The starting design is a nanobody that lays its CDRs and part of its framework against a helix and neighbouring loops of a carrier domain-containing protein from Mesorhizobium sp.

Target sequence: MGGMKLIREVYTGVDWPLLDSFGEHRPSRLMQDQVTEAIYAAIEEVNLQLPHEQRLEKSLQTRFFGPDGSGLDSLGLVNLIVLVEQKVEEHAGKSISLVNDEVMSLSDSPFESVAKLSNFITSQLQS

Starting design: DVQLVESGGGLVQPGGSLRLSCAASESIFSSKRMAWYRQGPGEQRELVAVILSERMPVYADSVKGRFTISRDNAKNMVYLLMSNLRPEDTAVYYCNRHLGTPWGQGTQVTVSS

This is the structural model for those sequences.
Amino acid sequence: MGGMKLIREVYTGVDWPLLDSFGEHRPSRLMQDQVTEAIYAAIEEVNLQLPHEQRLEKSLQTRFFGPDGSGLDSLGLVNLIVLVEQKVEEHAGKSISLVNDEVMSLSDSPFESVAKLSNFITSQLQS
Amino acid sequence: DVQLVESGGGLVQPGGSLRLSCAASESIFSSKRMAWYRQGPGEQRELVAVILSERMPVYADSVKGRFTISRDNAKNMVYLLMSNLRPEDTAVYYCNRHLGTPWGQGTQVTVSS
């Protein structure tokens, strides 16, 4: 464990991703964190337009929709997805398109939860 | 210089139909995502329908099955075909880019028996 305590190192001021001798193959925790924070920023903005009891938690386990009809309706989900595109560009400096036929038709939807969406976006930005 | 012009509103009876039109400047219309919003008396403006692409419309639950959004890219036009109208559909209707500004004057739809 070596006392490796990264207490407050996660912030937008870090200029350099992690590099290794294999040409940066390892995904940066900074990139994943930036994507997750972008998703949280989008959630915060969507929540301003929702009744308090319908607001989404800012958590990796937060689901955007469920089989029981819980979560966002179709328009709420579209609003969130568009805001996520905008926030990702602001936070990570890279553009991504989430609102297109290819992504929207995926059988294992990346829009099911924050964790799934964060993983999907991070993999797209690093490929 | 006016960038958004909504038209086609009017007074209709419950169960009636209207077709709204939106002429947008090329700079606004170049966005892939166009939308219709409405604002009822004393209410906030709410999203009614979005067309994400020519084949991917999305609707508020309150209008699904009754309203149809479409676009004509050659004419820079967006349409909202409203059928089986109800008194609660009474509002000023606006078009715009999804999550965009600025706003036009809108077009009044009044559904009254």

Numbering is sequential along each chain, not by an antibody scheme. Binder Leu47, Val50, Leu52 and Val58 cover a hydrophobic patch of target Leu75, Val78 and Val99, while binder Arg33 and Arg55 form salt bridges with target Glu85 and Asp101. Every structure and binding effect here is computed, not measured. Each design is compared with the template, the best design so far, and all mutations are in the binder.

Problem 1. Val58 rests on target Ser74, Leu75 and Val78; His98 meets target Val78 and Val82 and hydrogen-bonds to Asn79. Would Val58Gln/His98Asn tighten or loosen the grip on the target?

Solution. Loosen it, by prediction, so the template stays. No reliable binding pose emerges, but polar glutamine may suit the hydrophobic patch poorly.

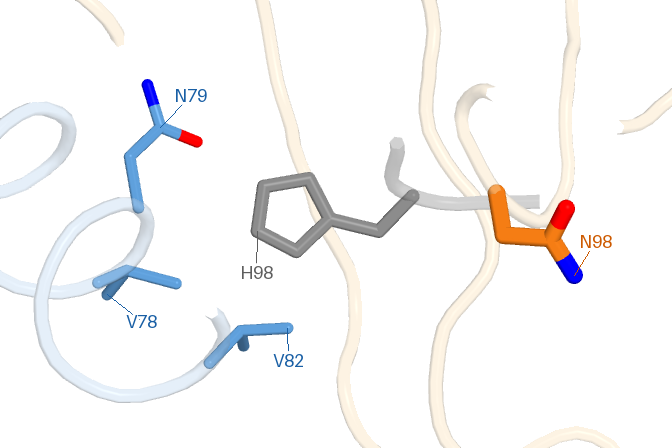
His98Asn overlaid on the template's pose, with the old side chain gray, the new one orange, and target Val78, Asn79 and Val82 blue. Here and below, any dashes link polar atoms that lie close in one sampled model; the text follows the consensus of the predictions, so the two can differ.

Problem 2. Lys32 has no steady partner, Arg55 pairs with target Asp101, and Val58 covers the patch. Should Lys32Arg/Arg55Phe/Val58Lys be considered a gain-of-binding variant?

Solution. No, it is predicted to lose binding. Its placement is uncertain; removing a salt bridge and putting charge against hydrophobic residues are both plausible costs.

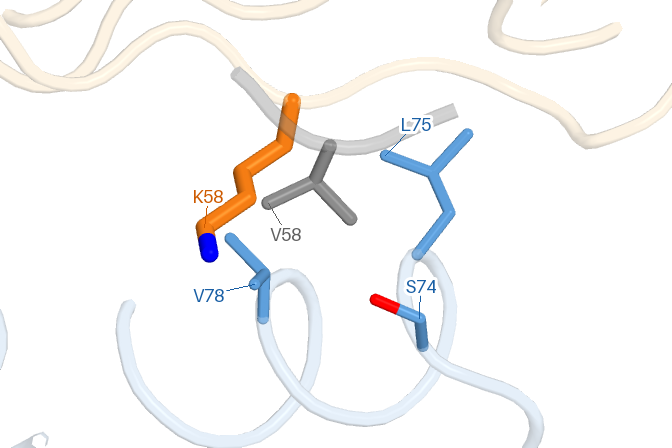
Val58Lys beside target Ser74, Leu75 and Val78.

Problem 3. Arg33 lies across target Val82 and Val99 and pairs with Glu85, while Val58 sits on the patch. Identify the impact of Arg33Phe/Val58Trp on binding strength.

Solution. Predicted strength decreases, with no dependable model of the complex. Phenylalanine offers glutamate no polar partner, and tryptophan may be too bulky.

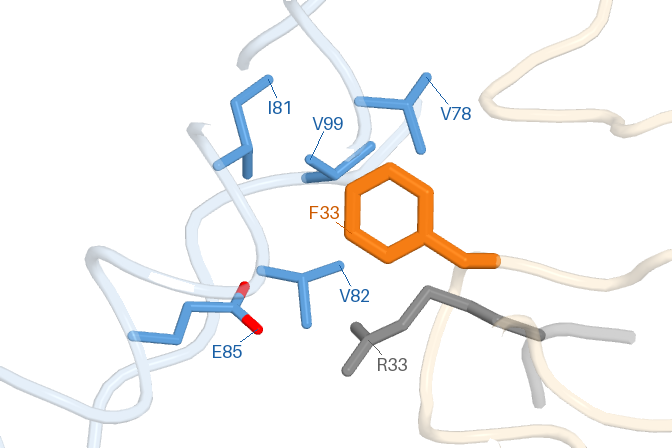
Arg33Phe among target Val78, Ile81, Val82, Glu85 and Val99.

Problem 4. Lys32 is unpartnered, Leu52 contacts target Val78 and Val99, and Tyr59 grazes target Ser74 and Leu75. How does Lys32Gly/Leu52Met/Tyr59Asp alter recognition of the target?

Solution. Computed recognition worsens. Glycine might make CDR1 too flexible, but without a trustworthy pose the cause stays open.

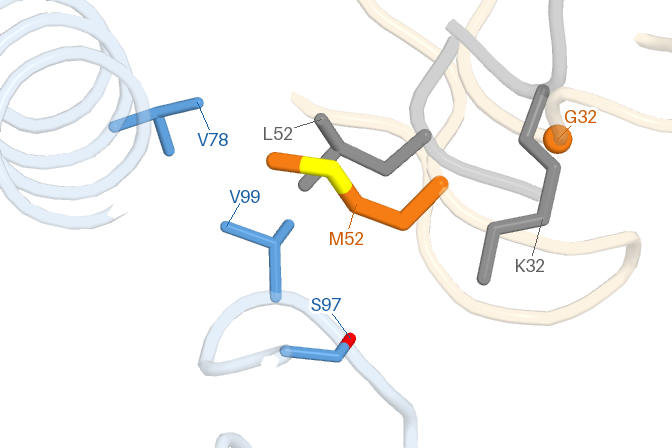
Leu52Met and Lys32Gly near target Val78, Ser97 and Val99.

Problem 5. Val58 occupies the patch, and His98 hydrogen-bonds to target Asn79. Does Val58Leu/His98Asp represent an improvement in binding?

Solution. No, a predicted regression, again without a clear pose. Leucine may fit less neatly than valine, or aspartate may be costly to bury.

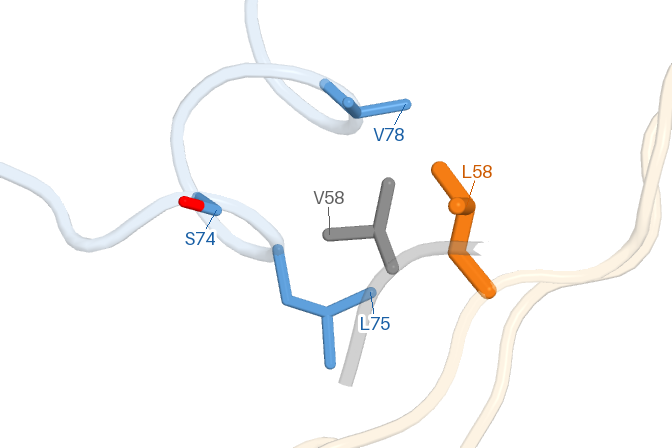
Val58Leu against target Ser74, Leu75 and Val78.

Problem 6. Arg33 pairs with target Glu85, Leu52 touches target Val78 and Val99, and Tyr59 skims the patch. Would Arg33Tyr/Leu52Val/Tyr59Met tighten or loosen the grip?

Solution. Tighten it, by prediction, and this becomes the template. Tyr33 lies against target Val82, Glu85 and Val99 and hydrogen-bonds to Glu85, so its ring and hydroxyl plausibly suit this mixed surface. Val52 keeps only target Val99, and Met59 remains peripheral. Elsewhere, Lys32 gains a hydrogen bond to target Ser97 and Val50 reaches target Val78, while His98 loses some packing. No single mutation can take the credit.

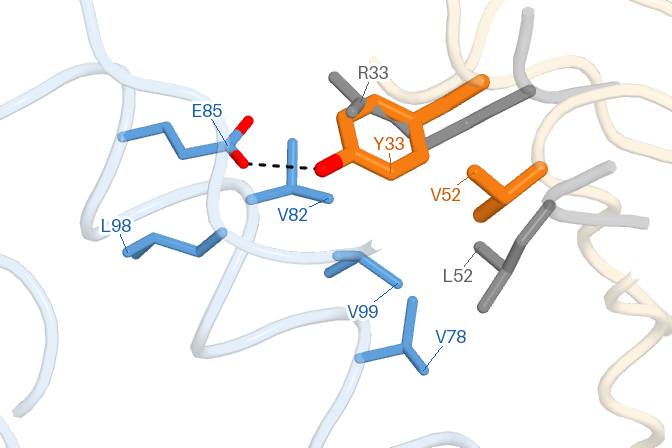
Arg33Tyr and Leu52Val with target Val78, Val82, Glu85, Leu98 and Val99.

Problem 7. Val52 contacts target Val99, and binder Leu99 brushes target Leu83 and Gln86. Is Val52Leu/Leu99Asn a gain-of-binding variant?

Solution. No, predicted binding is about neutral, and the template stays. Leu52 regains target Val78, but Tyr33 loses its hold on target Glu85, perhaps cancelling the benefit. Asn99 only grazes target Gln86.

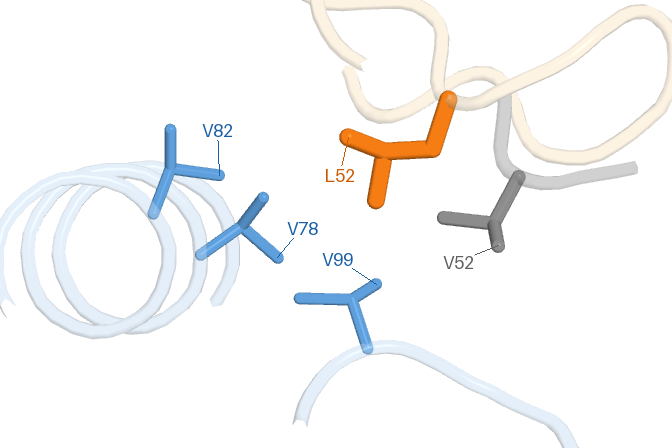
Val52Leu near target Val78, Val82 and Val99.

Problem 8. Tyr33 engages target Val82, Glu85 and Val99; Met56 leans on target Asn100 and Met104. Identify the impact of Tyr33Ser/Met56Thr on binding strength.

Solution. Predicted strength falls sharply, and no convincing pose remains. Both replacements are probably too short to cover the same surface.

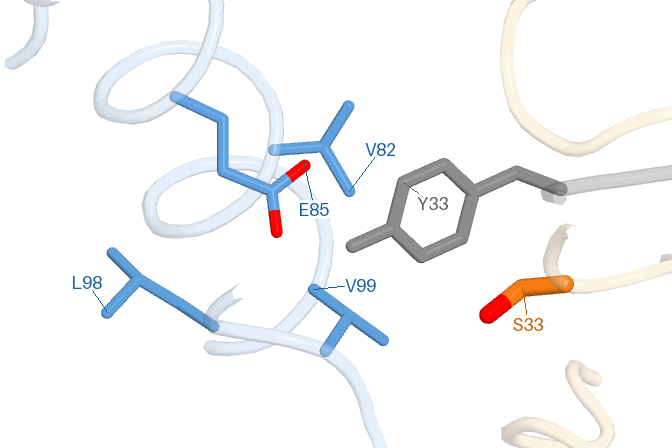
Tyr33Ser facing target Val82, Glu85, Leu98 and Val99.

Problem 9. Val50 sits on target Leu75 and Val78, while binder Leu99 scarcely reaches target Leu83 and Gln86. How does Val50Ile/Leu99Val alter recognition?

Solution. Computed recognition improves, and both mutations join the template. Ile50 keeps valine's contacts and adds target Asn79, whereas binder Val99 stays marginal. Isoleucine's extra carbon may fill a gap, though its effect is not isolated.

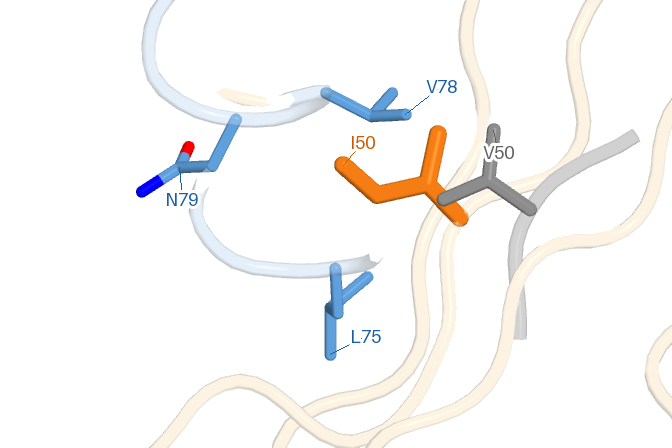
Val50Ile against target Leu75, Val78 and Asn79.

Problem 10. Lys32 now pairs with target Glu85 and hydrogen-bonds to Ser97; Tyr33 holds target Val82, Glu85 and Val99. Does Lys32Arg/Tyr33Ile improve binding?

Solution. No, a large regression is predicted. Arg32 keeps the salt bridge and trades target Ser97 for the backbone of target Val99, but Ile33 touches only target Val82. Losing tyrosine's reach and hydroxyl is the likelier cause.

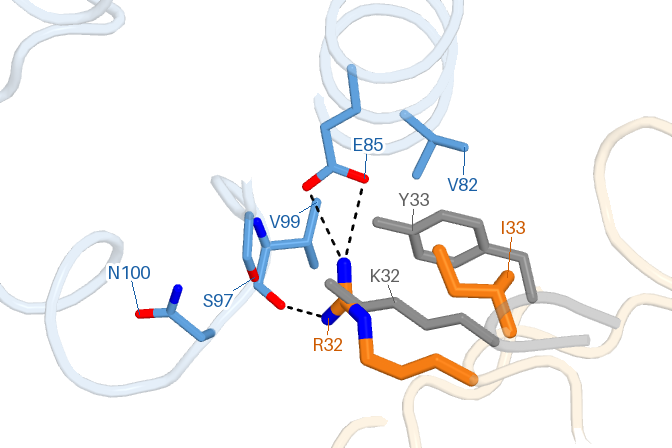
Lys32Arg and Tyr33Ile with target Val82, Glu85, Ser97, Val99 and Asn100.

Problem 11. His98 hydrogen-bonds to target Asn79 and contacts Val82; binder Val99 skims target Glu45, Leu83 and Gln86. Would His98Leu/Val99Asn tighten or loosen the grip?

Solution. Tighten it greatly, by prediction, giving a new template. Binder Leu98 rests on target Asn79 and Val82, while Asn99 hydrogen-bonds to target Gln49 and Asn79 and meets Leu83. Its amide can both donate and accept hydrogen bonds, which suits the two target amides. Asn99 makes neither bond in design 7, so it may depend on surrounding binder residues such as Leu98 or Ile50.

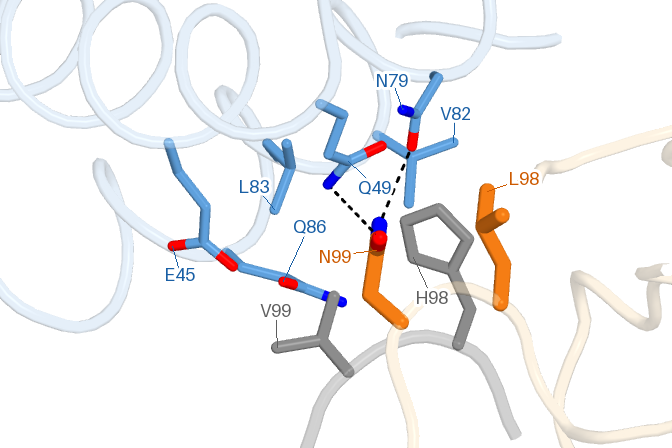
His98Leu and Val99Asn among target Glu45, Gln49, Asn79, Val82, Leu83 and Gln86.

Problem 12. Ile50 covers target Leu75, Val78 and Asn79; Met56 and Met59 lightly touch target Asp101 and Leu75, respectively. Should Ile50Leu/Met56Asp/Met59Arg count as a gain of binding?

Solution. No, predicted binding drops steeply, and the pose is unresolved. Leucine's branching may fit badly, and Asp56 may repel target Asp101.

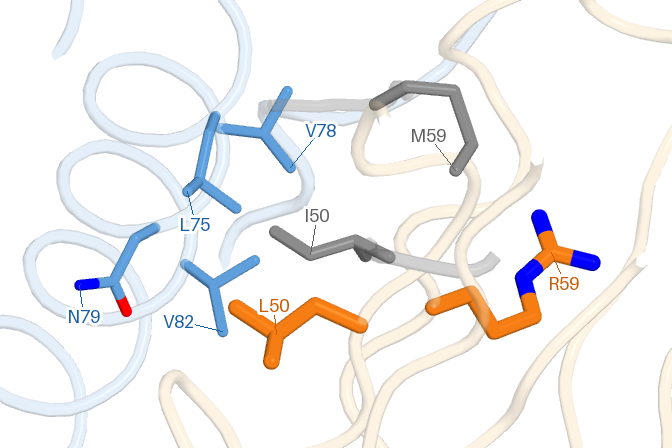
Ile50Leu and Met59Arg with target Leu75, Val78, Asn79 and Val82.

Problem 13. Val52 touches target Val99, and binder Asn99 bonds to target Gln49 and Asn79. Identify the impact of Val52Trp/Asn99Gln on binding strength.

Solution. Expected strength decreases greatly, and the binder cannot be placed reliably. Tryptophan may crowd the interface, while glutamine's extra carbon could misalign the amide.

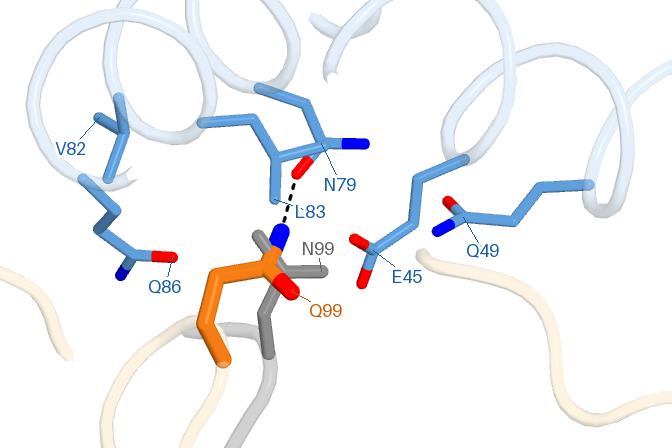
Asn99Gln near target Glu45, Gln49, Asn79, Val82, Leu83 and Gln86.

Problem 14. Glu54 has no lasting contact, while Asn99 engages target Gln49, Asn79 and Leu83. How does Glu54Asp/Asn99Gly alter recognition?

Solution. Computed recognition worsens greatly. Neither new residue holds the target, and since position 54 had nothing to lose, the missing asparagine is probably responsible.

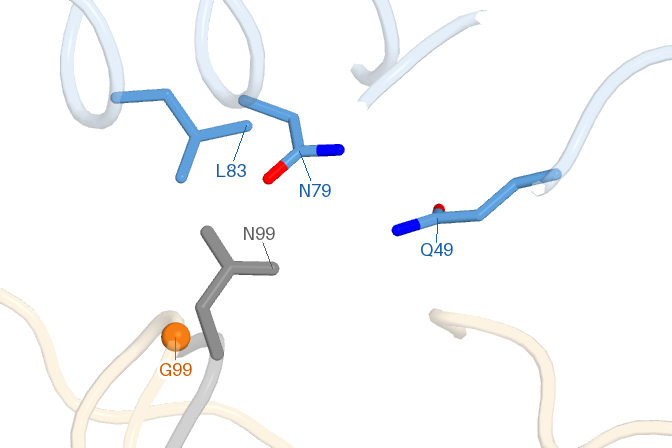
Asn99Gly opposite target Gln49, Asn79 and Leu83.

Problem 15. Met59 grazes target Leu75, and binder Leu98 contacts target Asn79 and Val82. Does Met59Tyr/Leu98Pro represent an improvement?

Solution. No; predicted binding is about the same, so the template stays. Tyr59 remains peripheral. Pro98 keeps target Val82 and makes a backbone hydrogen bond to target Gln86, possibly offsetting the lost Asn79 contact.

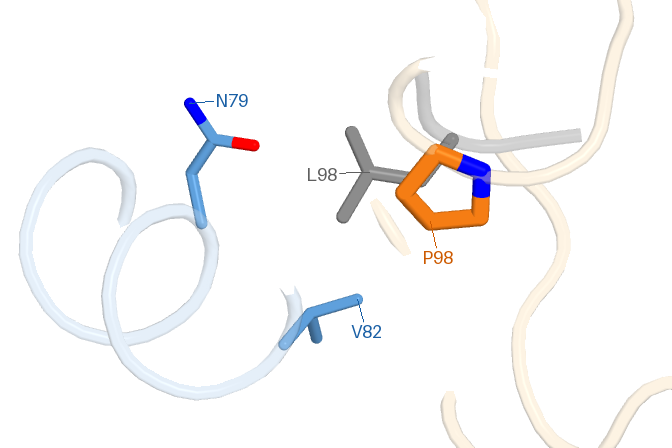
Leu98Pro beside target Asn79 and Val82.

Problem 16. Glu54 lacks a steady partner, and Val58 rests on target Ser74, Leu75 and Val78. Would Glu54Met/Val58Trp tighten or loosen the grip?

Solution. Loosen it, by prediction. Met54 stays unengaged, Trp58 trades target Leu75 for Met104, and binder Lys64 gains a hydrogen bond to target Ser74. These additions apparently cannot replace valine's compact fit.

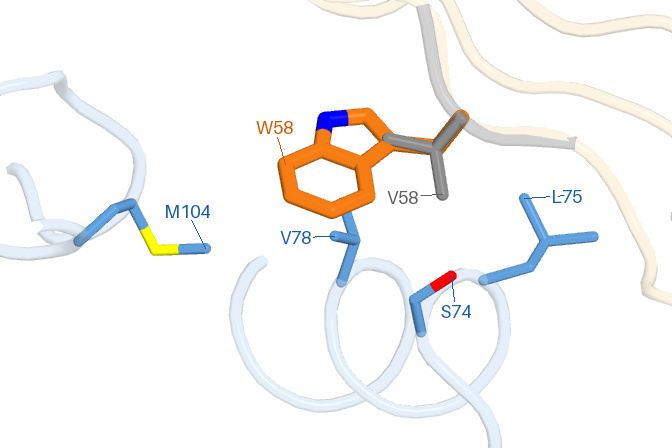
Val58Trp with target Ser74, Leu75, Val78 and Met104.

Problem 17. Tyr33 holds target Val82, Glu85 and Val99; binder Asn99 holds target Gln49, Asn79 and Leu83. Is Tyr33Ile/Asn99Arg a gain-of-binding variant?

Solution. No, it is predicted to lose binding heavily. Ile33 retains only target Val82. Arg99 bonds to target Asn79 and keeps Leu83 but misses Gln49, and binder Ile50 and Leu98 both lose target Asn79. Either mutation could contribute.

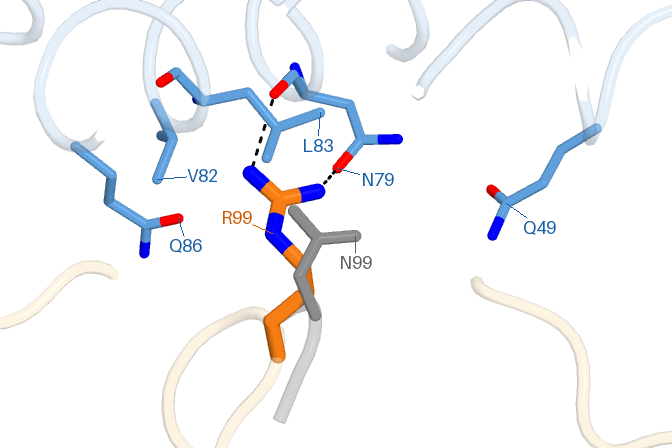
Asn99Arg among target Gln49, Asn79, Val82, Leu83 and Gln86.

The best overall is design 11, carrying Arg33Tyr/Val50Ile/Leu52Val/Tyr59Met/His98Leu/Leu99Asn. It is predicted to bind far better than the start, with moderate confidence in its modelled interface.

Final design: DVQLVESGGGLVQPGGSLRLSCAASESIFSSKYMAWYRQGPGEQRELVAIIVSERMPVMADSVKGRFTISRDNAKNMVYLLMSNLRPEDTAVYYCNRLNGTPWGQGTQVTVSS

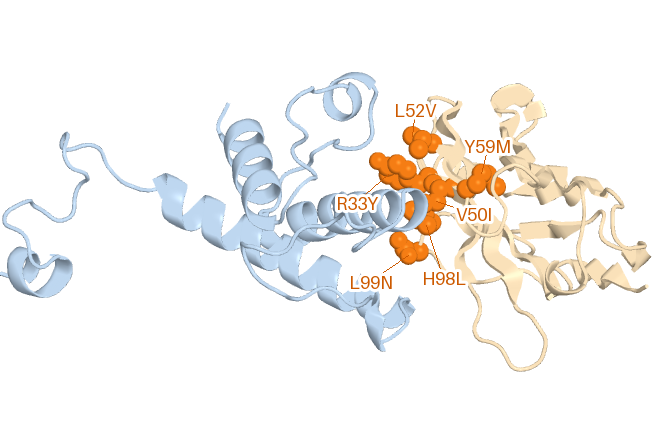
The final complex, with the target pale blue, the binder pale orange, and side chains that differ from the start as orange spheres.

For this target, the predictions favor modest aliphatic side chains over the hydrophobic patch: binder Leu47, Ile50 and Val58 around target Leu75 and Val78, and Val52 on target Val99. Leucine or proline at binder position 98 covers target Val82. Around this core they favor well-placed polar groups: Tyr33 reaching target Glu85, Lys32 bonding to target Ser97 and the Val99 backbone, and Asn99 bridging target Gln49 and Asn79. Binder positions 54 and 59 contribute little contact.

Although mutations always come in combination here, the predictions argue against bulky or polar replacements for Val58, tryptophan at 52, smaller side chains in place of Tyr33, and shortening or lengthening Asn99 once its hydrogen bonds have formed.